User: The target is a DUF1064 domain-containing protein from Burkholderiaceae.

Target sequence: ERDRWIELSRQLAAGEISDLERQVVFVLAESVVIDGRKKPALRYIADFVYERDGNTVIEDVKGMVTREYRIKRHLMAVRGLQIVEIK

Starting nanobody, numbered sequentially: QVQLQESGGGLVQAGGSLRLSCAASGTIFRVNIMGWYRQAPGKQREWVAGITKDGKAGYADFVKGRFTISRDNAKNTVFLQMNSLKPEDTAVYYCNREAIPSPNEELPWGKGTQVTVSS

In silico complex, binder last:
């Protein structure tokens, strides 16, 4: 959300977080052929990734948790990556 | 431009060990999450392990506790300690960023480092 970007930008300027990146892509599965057609890589896009107090934070600003998101969240967790969900 | 250089591969007998290194060169933006990948002949490249800047690691199921990923943030270097190697681990190993910030520009893959495990 726009409001979260504004807040994180303030925290970055204040030195409270570092390495703030937005719209960060994780490739969860490479492209593959299904029924003779090449399907694009399966991607999860996090809203923000940054460092806070020596921790790497992956953020997603969610209004609704879709079935697609739950699958991608699961795949992220398999990689040891936890997502902080912001309402 | 950032260039990725993998090293440390070689020929080893089954049960042996190797330590891979990945160095980033050129102008670099700090990367939060790095990964190791491998590609065997005739197969797609597959994720092996990943590590966050704060050192939290994740591993593919086929690793089964045999590999350890680590990083030295001061040297911009990522490592993969590979123990109890099996012939099926034979592949070219690559490093790259796992978290790809916008704009969606993936780093070019390096040449990789060949790992060959003989029975």
């Amino acid at each position: 959300e726009r409001d979260r970007w504004i807040e994180l930008s303030r925290q970055l300027a204040a030195g409270e977080i570092s390495d703030l990146e937005r719209q960060v892509v994780f490739v969860l599965a490479e492209s593959v052929v299904i029924d003779g057609r090449k399907k694009p890589a399966l991607r999860y896009i996090a809203d923000f990734v940054y460092e806070r107090d020596g921790n790497t934070v992956i953020e997603d600003v969610k209004g609704m948790v879709t079935r697609e998101y739950r699958i991608k969240r699961h795949l992220m967790a398999v990689r040891g990556l936890q997502i902080v969900e912001i309402k | 431009q950032v260039q990725l250089q993998e090293s440390g591969g070689g020929l080893v007998q089954a049960g042996g060990s190797l330590r891979l290194s990945c160095a980033a060169s050129g102008t670099i933006f700090r990367v939060n999450i790095m990964g190791w990948y491998r590609q065997a002949p005739g197969k797609q490249r597959e994720w092996v392990a990943g590590i966050t800047k704060d050192g939290k690691a994740g591993y593919a199921d086929f690793v089964k506790g045999r590999f350890t990923i680590s990083r030295d943030n001061a040297k911009n270097t990522v490592f993969l300690q590979m123990n109890s190697l099996k012939p099926e681990d034979t592949a070219v190993y690559y490093c790259n960023r796992e978290a790809i910030p916008s704009p969606n520009e993936e780093l070019p893959w390096g040449k990789g480092t060949q790992v060959t495990v003989s029975s």

Model: All structures and outcomes here are computed rather than measured, reflecting how a model judges each variant's interface.

User: The first round swaps the binder's E to M at position 98, in CDR3. What happens?

Model: It ranks higher and becomes the baseline. E98 forms a salt bridge with target R79, whereas methionine lies against that arginine. Elsewhere, binder R30 pairs with target E21, and binder V31 meets E21 and V49, while binder N32 loses its contacts. The benefit may come partly from this CDR1 rearrangement.

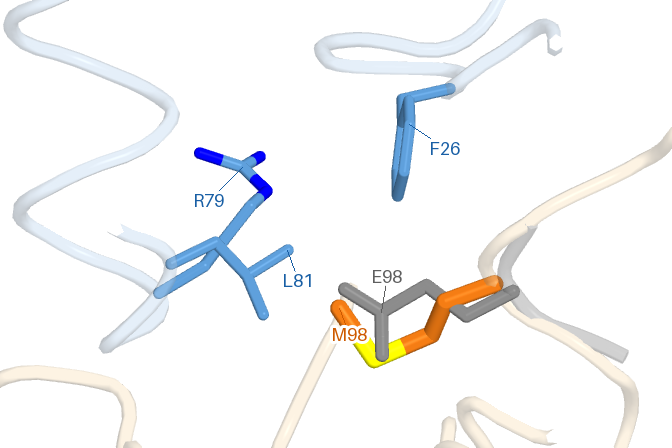
E to M at position 98, with the old side chain gray, the new one orange, and target F26, R79 and L81 blue. These views use one predicted model apiece and draw its polar contacts as dashes; the text goes by what most predictions agree on, which may be fewer bonds.

User: What about Y to F at position 59, in CDR2?

Model: The ranking is about level, so the baseline stays. Either ring only grazes target V78, suggesting the hydroxyl contributes little.

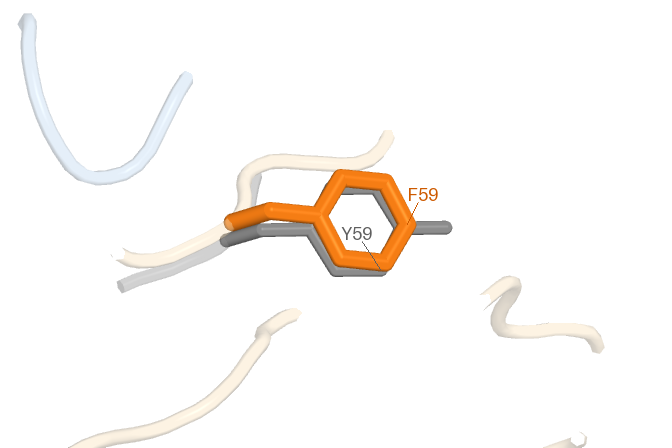
Y to F at position 59, with no target residue close enough to draw.

User: And R to M at position 30, in CDR1?

Model: That ranks lower. Uncharged methionine cannot keep the salt bridge to target E21 and finds no lasting partner. Neighbouring binder V31 also loses target E21 and V49.

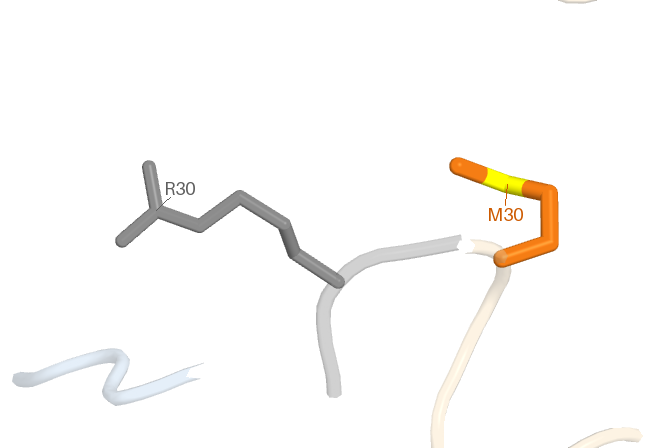
R to M at position 30, with the old binder overlaid on the new pose and no target residue within drawing range.

User: How does I to F at position 33, also in CDR1, fare?

Model: It ranks lower. Isoleucine sits against target F26 and L81, and phenylalanine additionally reaches V49, T56 and I58. However, binder V31 loses its hold on target E21 and V49, so the larger ring may displace a useful neighbour.

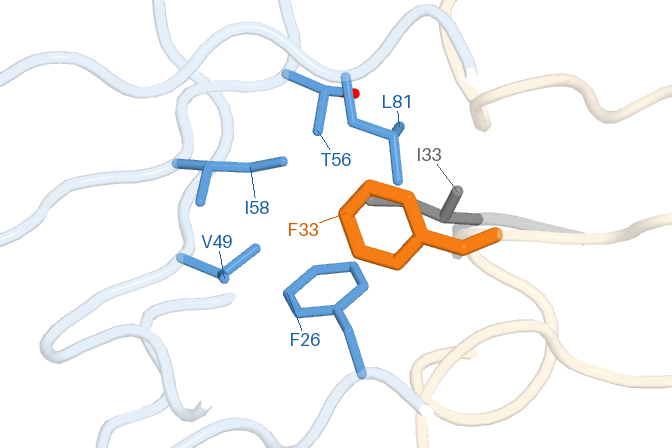
I to F at position 33, with target F26, V49, T56, I58 and L81.

User: What does A to F at position 99, in CDR3, do?

Model: The design ranks far lower. Alanine rests against target F26. The ring keeps that contact and adds V24, but binder D54 loses a hydrogen bond to target T56. The site may be too tight for such bulk.

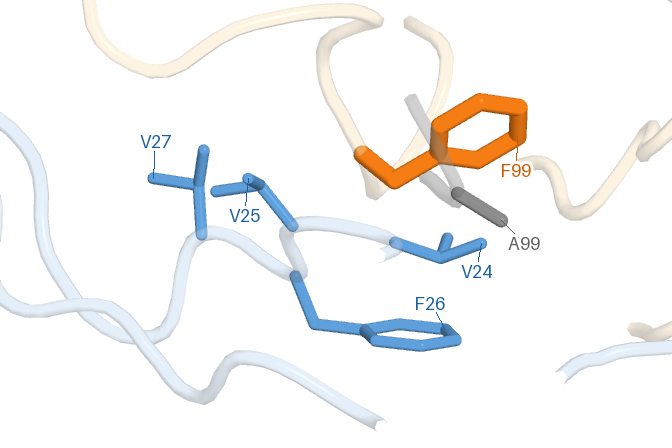
A to F at position 99, with target V24, V25, F26 and V27.

User: This round combines K to R at position 53, in CDR2, with E to D at position 106, in CDR3. The result?

Model: Together they rank lower. Position 53 moves its salt bridge from target D19 to E51, and the shorter acid at 106 loses a faint contact with target R43. Binder V31's packing and a hydrogen bond from binder D54 also go. Neither swap can be blamed alone.

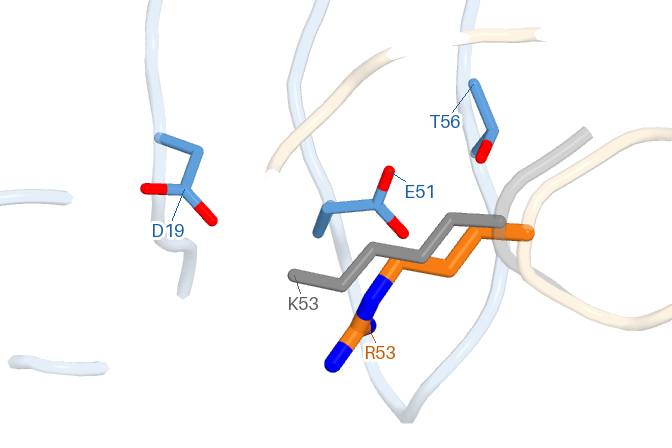
K to R at position 53, with target D19, E51 and T56.

User: What about I to Q at position 33?

Model: It ranks far lower. The model cannot place this binder reliably, so there are no new contacts to read. A polar amide plausibly makes a poor partner for the target's hydrophobic F26 and L81, which isoleucine covers.

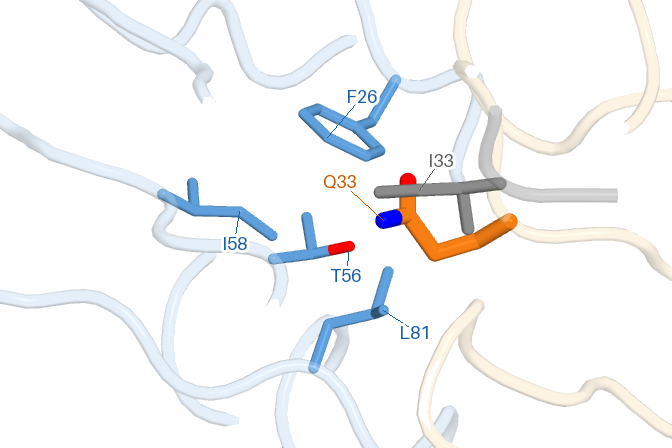
I to Q at position 33, with target F26, T56, I58 and L81.

User: And A to I at position 99?

Model: This ranks far lower too. Isoleucine touches target V24 and V25 as well as F26, and the binder gains contacts with target V27 and E30. Those additions do not explain the drop, though both larger replacements faring badly suggests this position needs to stay small.

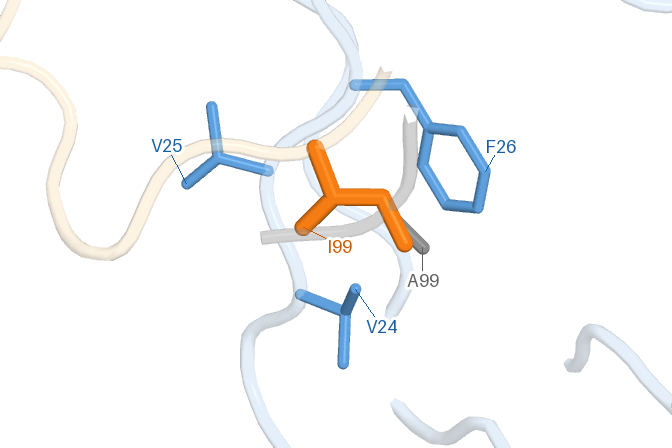
A to I at position 99, with target V24, V25 and F26.

User: How about I to V at position 33?

Model: It roughly ties, and the baseline keeps isoleucine. Valine only skims target F26 and L81, while new contacts elsewhere with target V27 and E30 may compensate. A modest aliphatic side chain seems to suit this spot better than an aromatic or polar one.

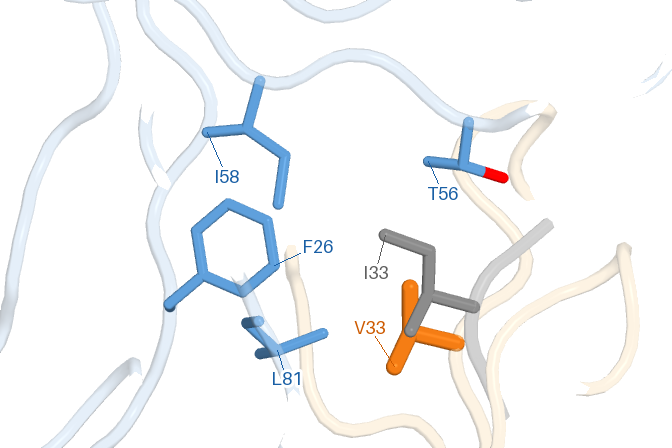
I to V at position 33, with target F26, T56, I58 and L81.

User: What comes of D to N at position 54, in CDR2, with I to G at position 100, in CDR3?

Model: The pair ranks higher, and both swaps enter the baseline. D54 hydrogen-bonds to target T56, whereas asparagine bonds to target E51 and the backbone of G54. Removing a negative charge near E51 may help. Glycine gives up packing against target V25 but keeps the backbone hydrogen bond to it. Binder R30, S102 and W109 also gain packing. The two swaps' contributions cannot be separated.

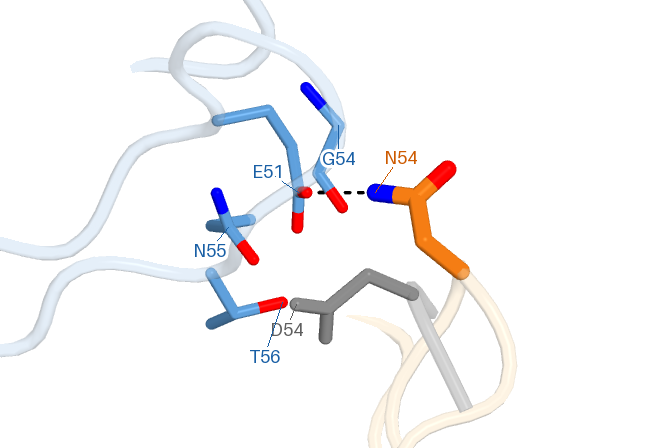
D to N at position 54, with target E51, G54, N55 and T56.

User: Next is N to D at position 104, in CDR3. Where does it land?

Model: About even with the baseline, so it is not kept. Asparagine brushes target R43, while aspartate lies against V25. Binder E106 gains a salt bridge to R43 and binder L107 loses target V27, changes that may cancel out.

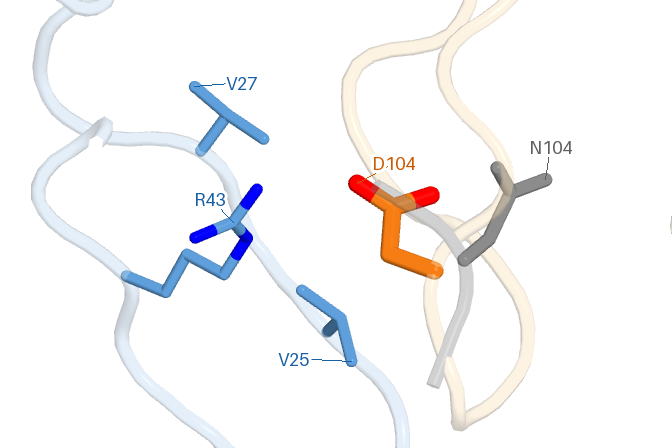
N to D at position 104, with target V25, V27 and R43.

User: And V to Y at position 31, in CDR1?

Model: The variant ranks far lower. Valine nestles among target E21, V24 and V49, whereas tyrosine makes no stable contact, probably because it is too large to fit. Binder F29 comes away from E21 and V24 as well.

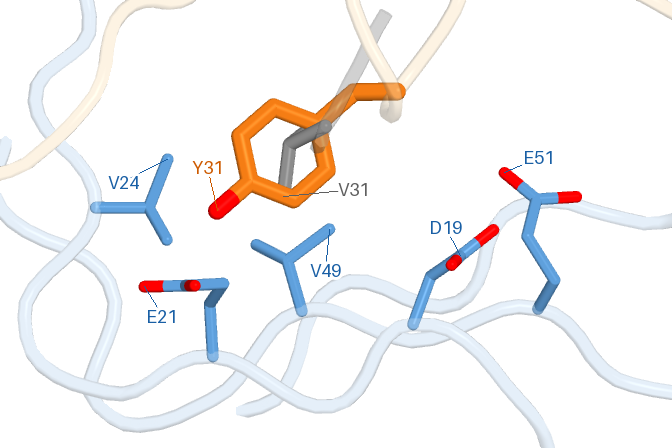
V to Y at position 31, with target D19, E21, V24, V49 and E51.

User: What about F to I at position 29, in the same loop?

Model: It also ranks far lower. Phenylalanine lies against target E21 and V24, but isoleucine settles on nothing, perhaps lacking the ring's reach and flat face. Binder N54 and L107 lose contacts too.

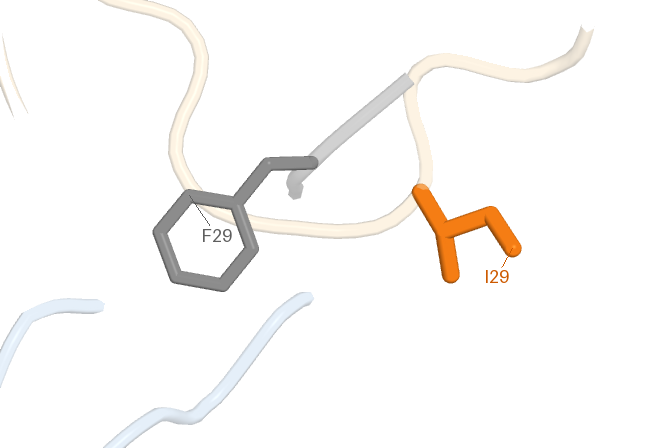
F to I at position 29, with the old binder overlaid on the new pose and no target residue near enough to show.

User: How does R to K at position 30 compare?

Model: The ranking hardly moves, and arginine stays. Lysine still lies against target D19 and E21 and hydrogen-bonds to the L20 backbone. The salt bridge to E21 disappears, so that particular bond seems dispensable when the rest is preserved.

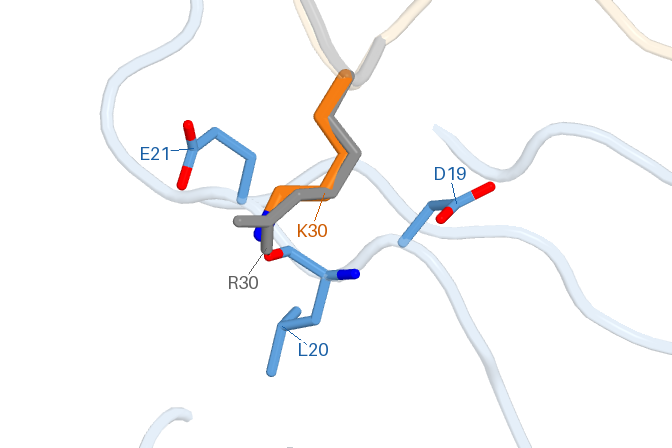
R to K at position 30, with target D19, L20 and E21.

User: And R to N at position 30?

Model: That ranks far lower. Asparagine touches only target D19, losing L20 and E21, and binder L107 and W109 shed contacts. Taken with methionine and lysine, this suggests the acidic patch favors both length and positive charge.

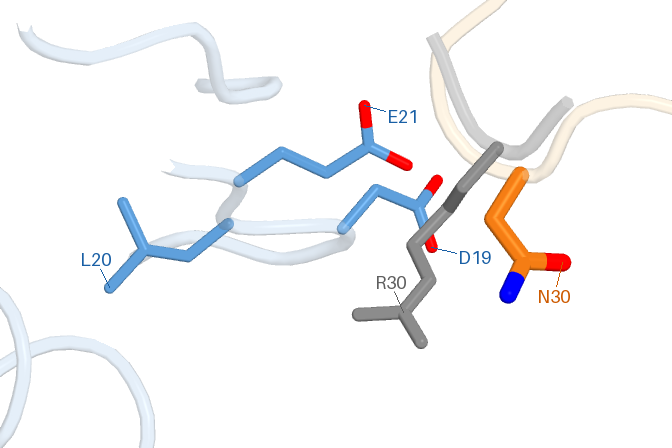
R to N at position 30, with target D19, L20 and E21.

User: What does G to N at position 100 do?

Model: It ranks higher and is carried into the baseline. The backbone hydrogen bond to target V25 persists, with no new contact from the side chain. Nearby, binder P103 gains target V25 and R43, and binder E106 replaces L107 against target V27, while binder R30 and S102 lose some packing. The benefit may be indirect, through the shape of CDR3.

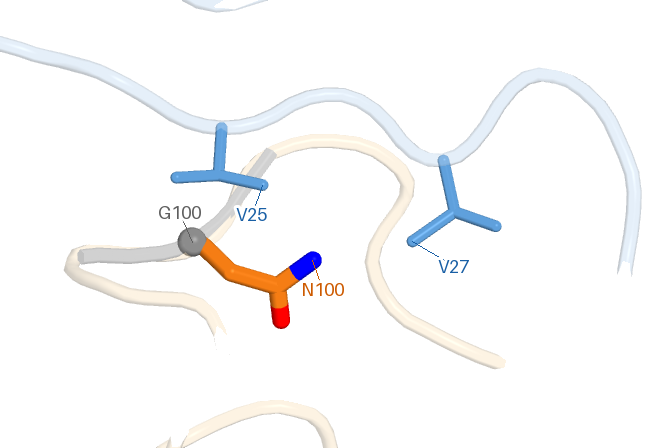
G to N at position 100, with target V25 and V27.

User: This round pairs K to R at position 56, in CDR2, with N to V at position 100. What happens?

Model: The combination ranks far lower. Position 56 loses a marginal contact with target G80. Valine keeps the backbone bond to target V25 and adds packing there, but binder E106 loses target V27 and its salt bridge to R43. A shifted CDR3 may be the cause, though neither swap is tested alone.

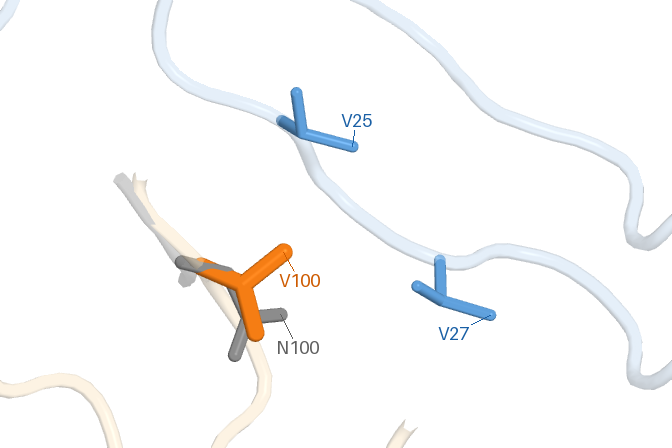
N to V at position 100, with target V25 and V27.

User: What about P to V at position 101 with S to A at position 102, both in CDR3?

Model: They rank far lower. Proline only grazes target Q23, whereas valine presses against E21, and position 102 stays in faint contact with target V25. Binder F29 loses target E21 and V24, and binder P103 loses R43. Valine may intrude on F29, or the loop may loosen without proline, but the serine swap could also contribute.

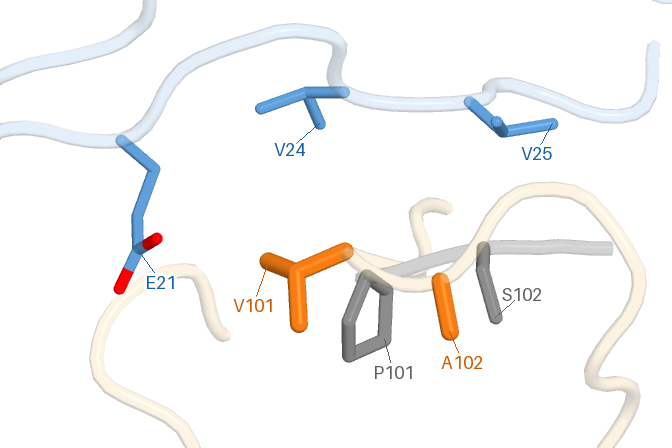
P to V at position 101 and S to A at position 102, with target E21, V24 and V25.

User: Which design is best overall?

Model: The one carrying M98, N54 and N100. It ranks far higher than the start, and its interface is predicted with confidence.

Final sequence: QVQLQESGGGLVQAGGSLRLSCAASGTIFRVNIMGWYRQAPGKQREWVAGITKNGKAGYADFVKGRFTISRDNAKNTVFLQMNSLKPEDTAVYYCNRMANPSPNEELPWGKGTQVTVSS

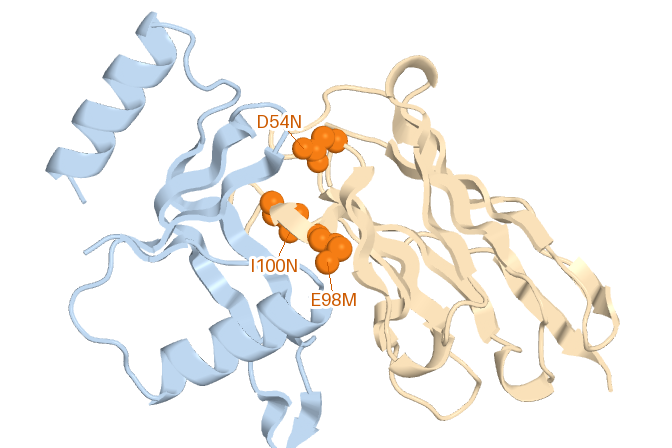
The final complex, with the target pale blue, the binder pale orange and side chains that differ from the start as orange spheres.

User: What does this target want from a binder?

Model: In CDR1, the predictions favor closely fitted hydrophobic side chains: a ring at 29 and a compact valine at 31 against target E21 and V24, and isoleucine or valine at 33 by target F26 and L81. The target's acidic D19 and E21 suit arginine or lysine at binder position 30. In CDR2, the best design pairs K53 with target D19 and bonds N54 to the target's G54 backbone.

In CDR3, they favor methionine over glutamate at 98 against target R79, a small alanine at 99 against F26, and asparagine at 100 with its backbone bonded to V25. Binder P103 and E106 engage target R43, while framework R45 and W109 meet target E30 and framework W47 meets R79.

They disfavor bulky side chains at 31, 33 and 99, glutamine at 33, a neutral residue at 30 and loss of the ring at 29. Extra contacts from a larger side chain do not by themselves mean stronger predicted binding.